User: The target is ADP-ribosylation/crystallin J1 from Deinococcus.

Target sequence: MTRDDRWLDTLFPKDTERTAPWPPVGETVTLYRPVGEQELTLIADTDFRAFPPRLPDQPIFYPVLNFPYAEEIARDWNARHNTPPVGYVTAFEVDARVATGYAIQIVGREDRHQELWVPAEELGAFNAAIRGPIRVLAHHVGEQYEGHIDPDTHLPEPLRRTPQ

Starting binder sequence: SREKAQKVKIKFVQEIQKELQEEGGFTDIELIFALEENFENLLKSDDTKDFNEEEIEDLKELNTIAIQEAEKRMEPFDQ

In silico complex, binder last:
Amino acid sequence: MTRDDRWLDTLFPKDTERTAPWPPVGETVTLYRPVGEQELTLIADTDFRAFPPRLPDQPIFYPVLNFPYAEEIARDWNARHNTPPVGYVTAFEVDARVATGYAIQIVGREDRHQELWVPAEELGAFNAAIRGPIRVLAHHVGEQYEGHIDPDTHLPEPLRRTPQ
Amino acid sequence: SREKAQKVKIKFVQEIQKELQEEGGFTDIELIFALEENFENLLKSDDTKDFNEEEIEDLKELNTIAIQEAEKRMEPFDQ
Repeated sequence: MTRDDRWLDTLFPKDTERTAPWPPVGETVTLYRPVGEQELTLIADTDFRAFPPRLPDQPIFYPVLNFPYAEEIARDWNARHNTPPVGYVTAFEVDARVATGYAIQIVGREDRHQELWVPAEELGAFNAAIRGPIRVLAHHVGEQYEGHIDPDTHLPEPLRRTPQ
Repeated sequence: SREKAQKVKIKFVQEIQKELQEEGGFTDIELIFALEENFENLLKSDDTKDFNEEEIEDLKELNTIAIQEAEKRMEPFDQ
């Protein structure tokens, strides 16, 4: 028998865009991004200066405005679904003129679940607007994680930096 | 029947969504957790007390399908 999925449409209607105005900001805006270990490795390969390009089927890059939201994703999504099962919360500063060119999208509670939608083709210019290094502020491991992560730097052992 | 299980499943998800919305809104992650955490309570509730084994299995399948739909909305954060 053909599966009838129309009941899902009742539960998951088409999204209506919800946005918020930017508050007054300084010269830079602090943004966050939860990442898995593969993406963190690619970030480290840039000396923590850039996020990697999107995959062909990923048209949007999602930085978020709220640290607790980034932590929810790292803990409750990346650590459960990524391989290896771990999430990292990154933080970075972006030139405010570039960041505020994107609308603040509300994807949950108005003041807690805010993100930007950066088209994949604009990620190069977005990376160029990052000021200073991308930092790692937290990590969350899933049940099957077998690596070692430095509790002070939040970096997994393969990514420990060698002094020059 | 499967239609009976669908009605109960829709009610279950809508009640969870309503409760979360009353708290000011919810993310897909919050919905996934709520569906997972409250499913056993549904199975013990008055809404399902007269379900036979086939209807219980239908309800479990429908719960999995709803969770999978919410999980698809999180896939853009991977990578």

Advisor: All structures and binding effects here are computed predictions, not measurements.

User: What does F26R do? This binder loop residue only grazes target V107, G108 and R109.

Advisor: Predicted binding is essentially unchanged, so the parent sequence stays. R26 hydrogen-bonds to the target's L11 backbone, but binder Q17 loses its own bond there, so gains and losses may cancel.

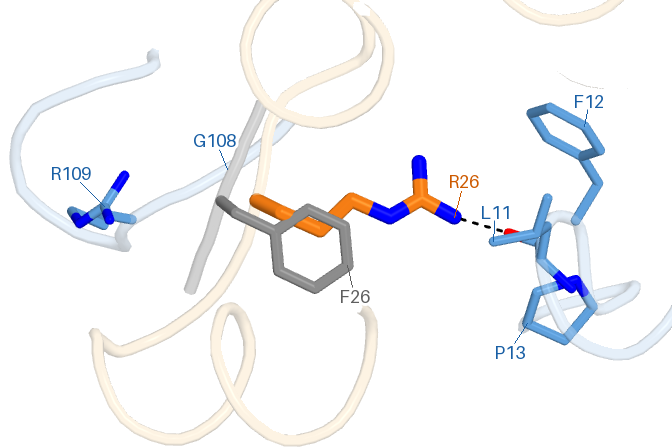
F26R near target L11, G108 and R109, with the old side chain gray, the new one orange and target residues blue. These views use one predicted model apiece and draw its polar contacts as dashes; the text counts only contacts that most of the models share.

User: And Q6H with G25D? Q6, in the first helix, rests on target W7, while loop residue G25 brushes target G108 and R109.

Advisor: The modelled interface deteriorates. The mutant has no reliable placement, so the cause could lie with either edit.

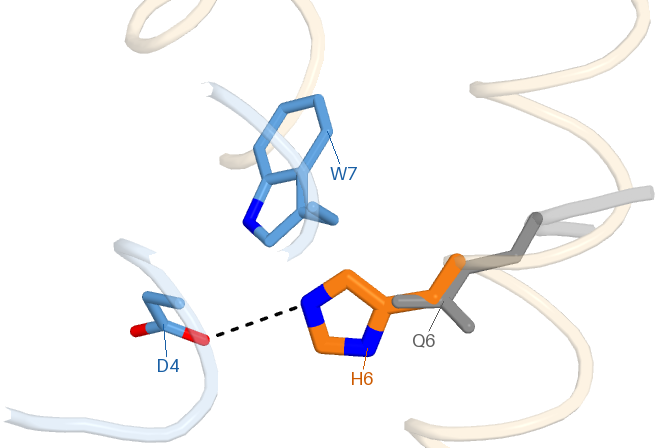
Q6H beside target D4 and W7.

User: What about G25A with E71D? E71, in the third helix, lies against target W77.

Advisor: This pair is predicted to diminish binding sharply, leaving the binding geometry uncertain. The loop may need glycine's flexibility, or the shorter aspartate may fall short of W77.

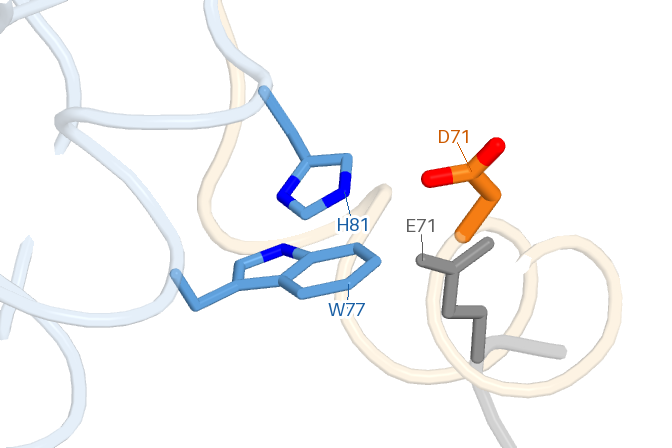
E71D, laid onto the parent sequence's pose, near target W77 and H81.

User: Next are V13Y and E36Y. V13 touches target L11, and E36, in the second helix, forms a salt bridge with target R80.

Advisor: The mutant is expected to be a much weaker binder and cannot be placed with confidence. Crowding at L11 and loss of the charge pair are both plausible causes.

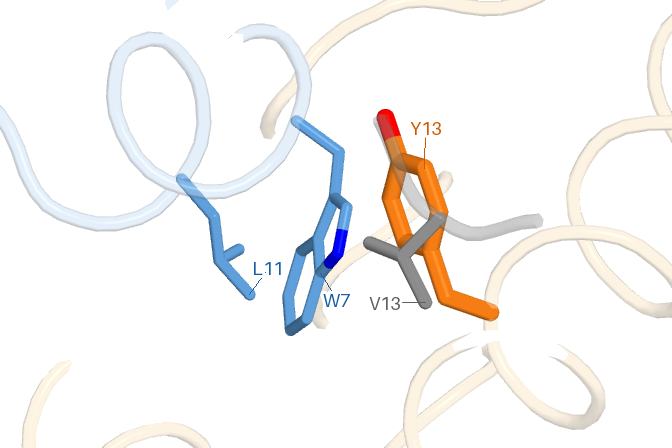
V13Y with target W7 and L11.

User: How does G24Q fare? That loop glycine skims target G108, R109 and E110.

Advisor: The modelled interface holds steady, and the parent sequence stays. Despite a few new backbone hydrogen bonds elsewhere, Q24 remains at the fringe, which probably explains the tolerance.

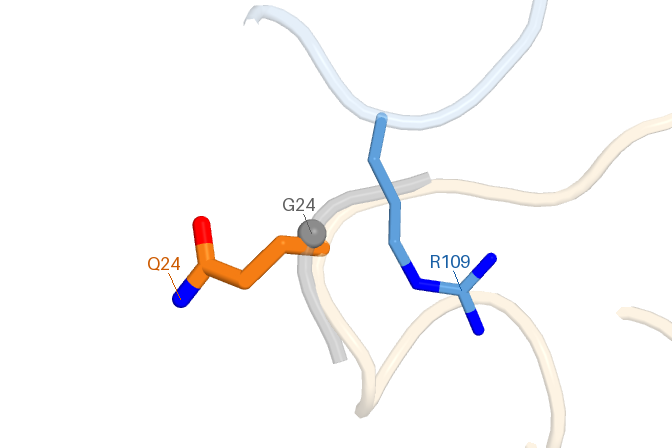
G24Q near target R109.

User: And E75D with F77S, late in the third helix? E75 scarcely meets target Q58 and W77, while F77 sits against target Y62 and I73.

Advisor: These edits are predicted to diminish binding, and no dependable pose emerges. Losing the aromatic ring is a likely cost, though its effect cannot be separated from E75D.

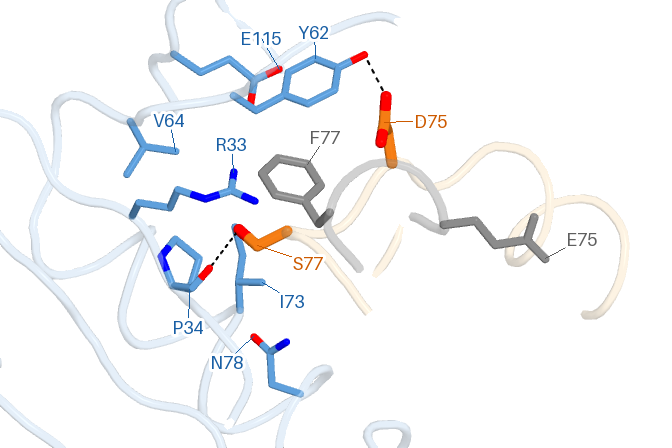
F77S and E75D with target R33, P34, Y62, I73 and N78.

User: What about E69Q with R73I? E69 leans on target L8 and F12, and R73 pairs with target D15.

Advisor: A weaker binder is expected, with its position unresolved. Isoleucine cannot form that salt bridge, which may contribute.

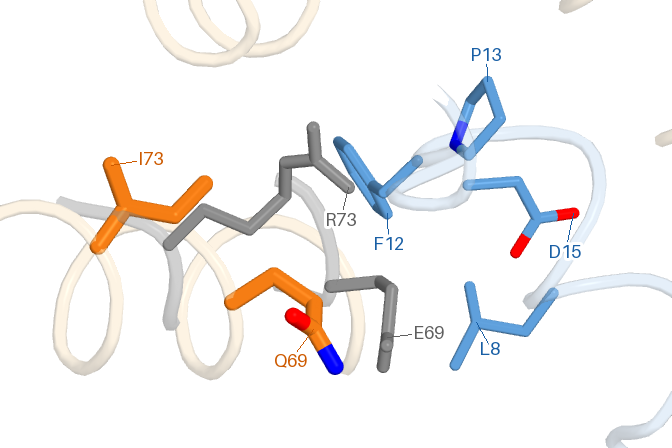
E69Q and R73I near target L8, F12 and D15.

User: Now E30L. This second-helix glutamate forms a salt bridge with target R109 but also lies near the like charge of target E72.

Advisor: The modelled interface deteriorates, with no trustworthy pose. A hydrophobic side chain may suit these charged surroundings poorly, even though it removes the repulsion.

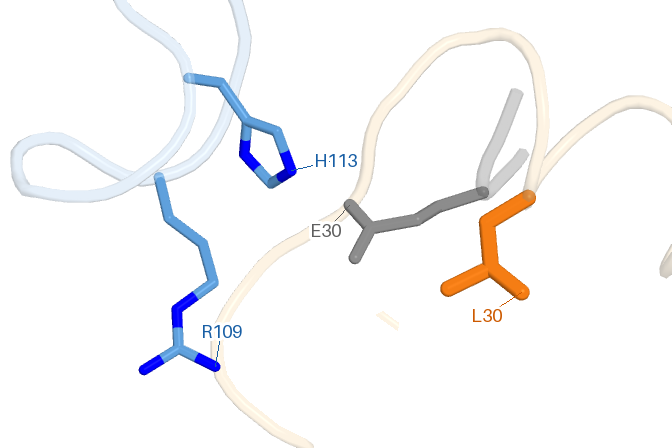
E30L near target R109 and H113.

User: And T27V, at the loop residue that rests against target H113?

Advisor: It is predicted to diminish binding, and the mutant's placement is unclear. Valine resembles threonine in shape but lacks its hydroxyl, suggesting that this polar group matters.

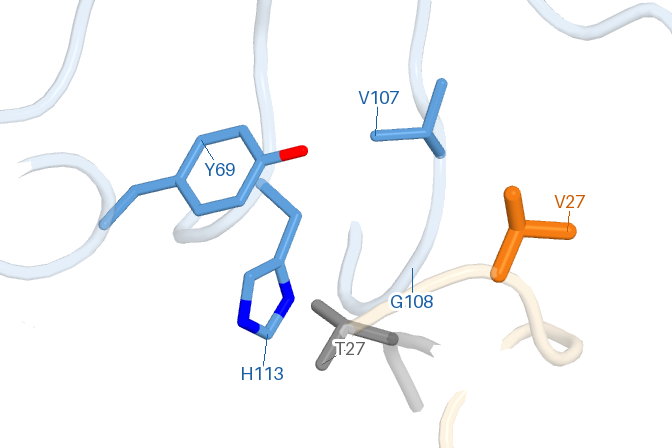
T27V among target Y69, V107, G108 and H113.

User: What of F26Y with Q79F? Q79, the binder's last residue, touches target L55 and makes backbone hydrogen bonds with target R33 and R54.

Advisor: The pair is predicted to boost binding and joins the parent sequence. F79 nestles among target E39, L42, P52 and L55, while Y26 stays peripheral. Burying a ring in that largely nonpolar pocket probably helps, though neither edit appears alone.

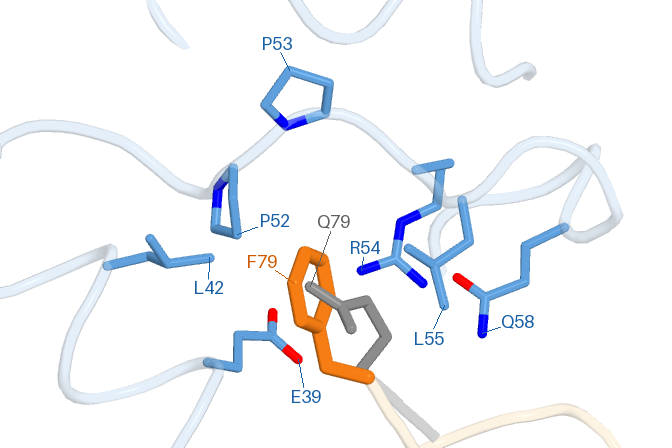
Q79F among target E39, L42, P52 and L55.

User: How about I29Y? In the second helix, I29 contacts target I73 and D76.

Advisor: This mutant is expected to be a weaker binder. Y29 hydrogen-bonds to target E72 and touches it and I73, but loses D76. The compact isoleucine may simply fit better.

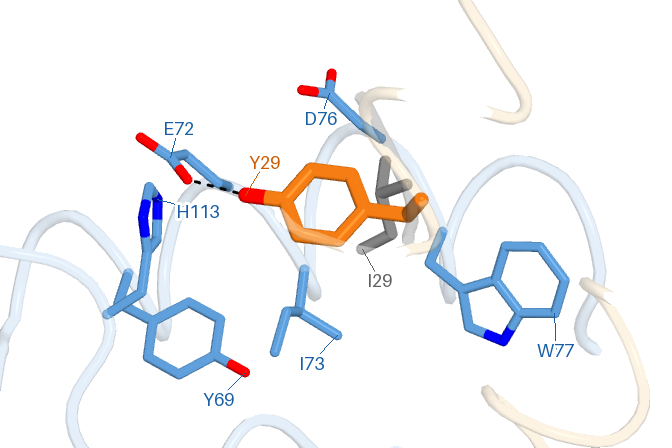
I29Y beside target E72, I73 and D76.

User: And T27S with E75K? T27 lies against target H113, and E75 has no consistent partner.

Advisor: The modelled interface improves, and both edits enter the parent sequence. S27 keeps the H113 contact and hydrogen-bonds to target E72, while K75 makes a backbone hydrogen bond with target Q58. The smaller serine may position its hydroxyl more easily, but either edit could be responsible.

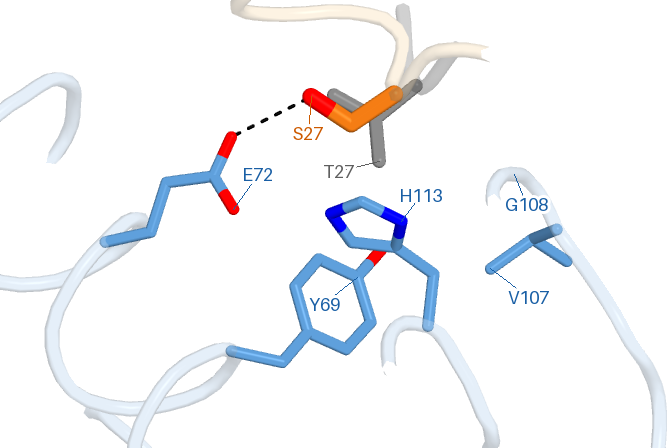
T27S with target E72 and H113.

User: Next are L31N and A70K. From the second and third helices, both old residues touch target F12.

Advisor: Together they are predicted to diminish binding greatly. N31 loses steady contact, K70 still meets F12, and the binder shifts, pulling its Q6, K9 and I10 off target W7. F12 probably prefers nonpolar neighbours.

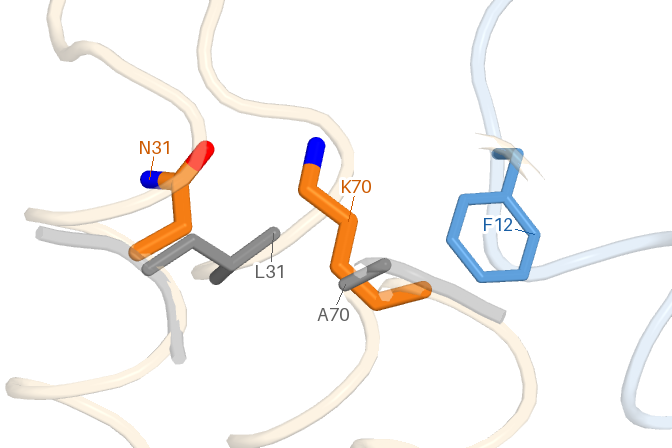
A70K and L31N around target F12.

User: What does S27M do, given that serine's contacts with target E72 and H113?

Advisor: A far weaker binder is expected, with no settled pose. Methionine lacks the hydroxyl and adds bulk, both likely drawbacks here.

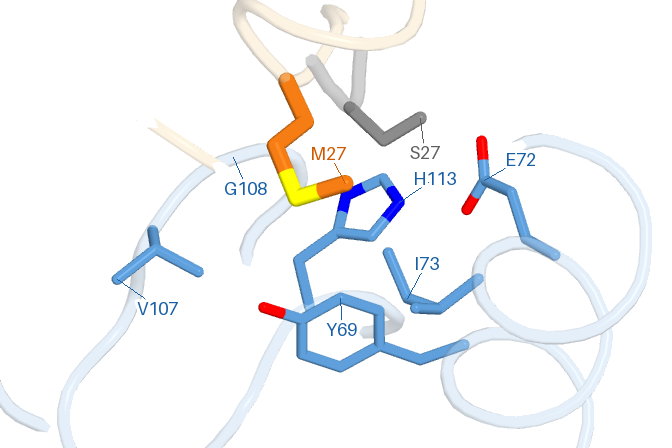
S27M near target Y69, E72 and H113.

User: And P76A? This third-helix proline touches target Y62, with backbone hydrogen bonds to target R33 and R54.

Advisor: It is predicted to boost binding and is carried into the parent sequence. A76 keeps the R33 and Y62 contacts, and binder R73 gains a hydrogen bond to target Y69. Removing proline may let the helix end settle more comfortably.

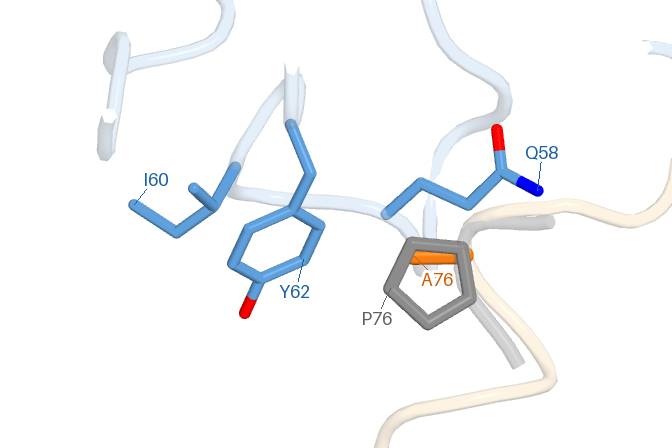
P76A near target Q58, I60 and Y62.

User: What about E30R with E69I? E30 still sits near target E72, and E69 against target L8 and F12.

Advisor: The modelled interface deteriorates severely, leaving no reliable geometry. Reversing the charge beside E72 looks attractive, but either arginine fits poorly or the other edit outweighs any benefit.

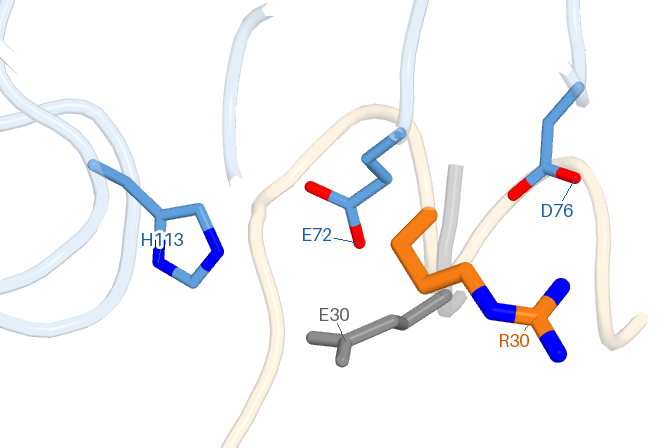
E30R near target E72, D76 and H113.

User: And S27Y with R73K? S27 bonds to target E72, while R73 now touches target Y62, hydrogen-bonds to target Y69 and pairs with target E115.

Advisor: The mutant is expected to be a weaker binder. Y27 spreads over target Y69, E72, I73 and H113 without the E72 hydrogen bond. K73 keeps Y62 and E115 but loses Y69. The added surface apparently does not repay the lost bonds.

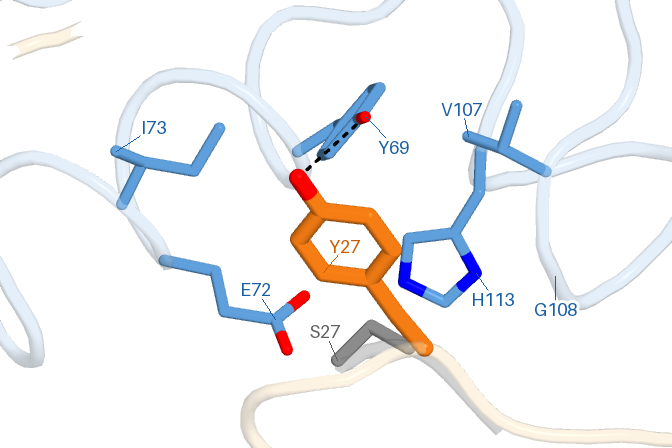
S27Y among target Y69, E72, I73 and H113.

User: How do I65Y and R73W fare? I65, in the third helix, rests on target W7 and L8, and R73 has those same partners, target Y62, Y69 and E115.

Advisor: They are predicted to diminish binding substantially, and the pose is undetermined. Large rings may crowd the interface, and tryptophan cannot replace the salt bridge.

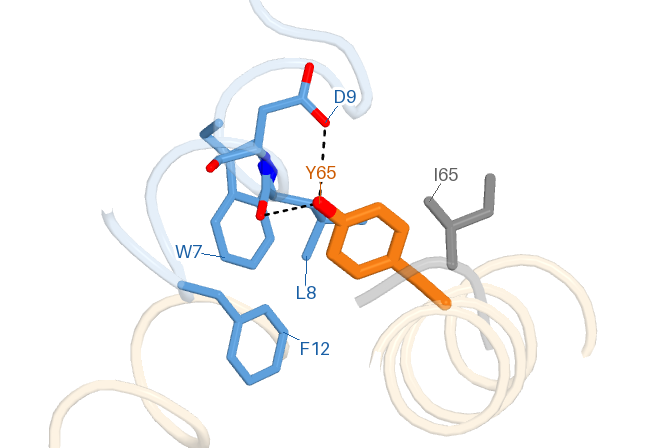
I65Y near target W7, L8 and F12.

User: Which design is best overall, and what does this target want?

Advisor: The best carries F26Y, T27S, E75K, P76A and Q79F. It is expected to be a much stronger binder than the start, with a confidently modelled interface.

Final sequence: SREKAQKVKIKFVQEIQKELQEEGGYSDIELIFALEENFENLLKSDDTKDFNEEEIEDLKELNTIAIQEAEKRMKAFDF

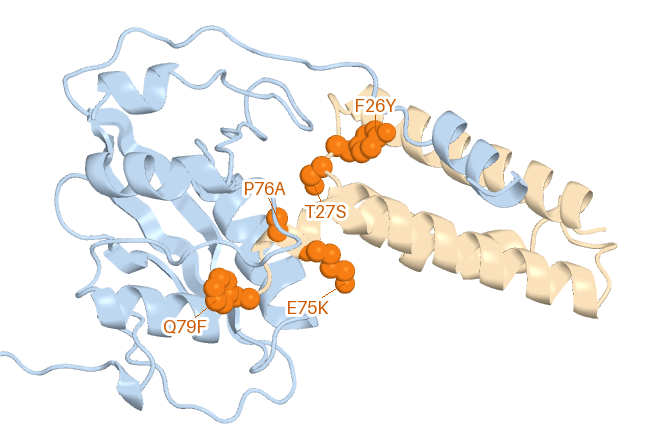
The final complex, with the target pale blue, the binder pale orange and side chains that differ from the start as orange spheres.

The predictions favor nonpolar cover for target W7, L8, L11 and F12, supplied by binder I10, V13, L31, L62, I65 and A70. In the middle, they favor a small hydroxyl side chain at binder 27, facing target E72 and H113, with isoleucine at 29 and glutamate kept at 30. Binder R73 reaches target Y69 and E115, and binder E36 pairs with target R80. At the tail, they favor alanine over proline at 76 and aromatic rings at 77 and 79, against target Y62 and the target's L42, P52 and L55 pocket.

They disfavor bulky or hydroxyl-free residues at binder 27, tyrosine at 29 and leucine at 30. Large rings at 13 or 65, polar replacements at 31 and 70, and changes at 36 or 73 also look risky, though that evidence comes only from paired edits.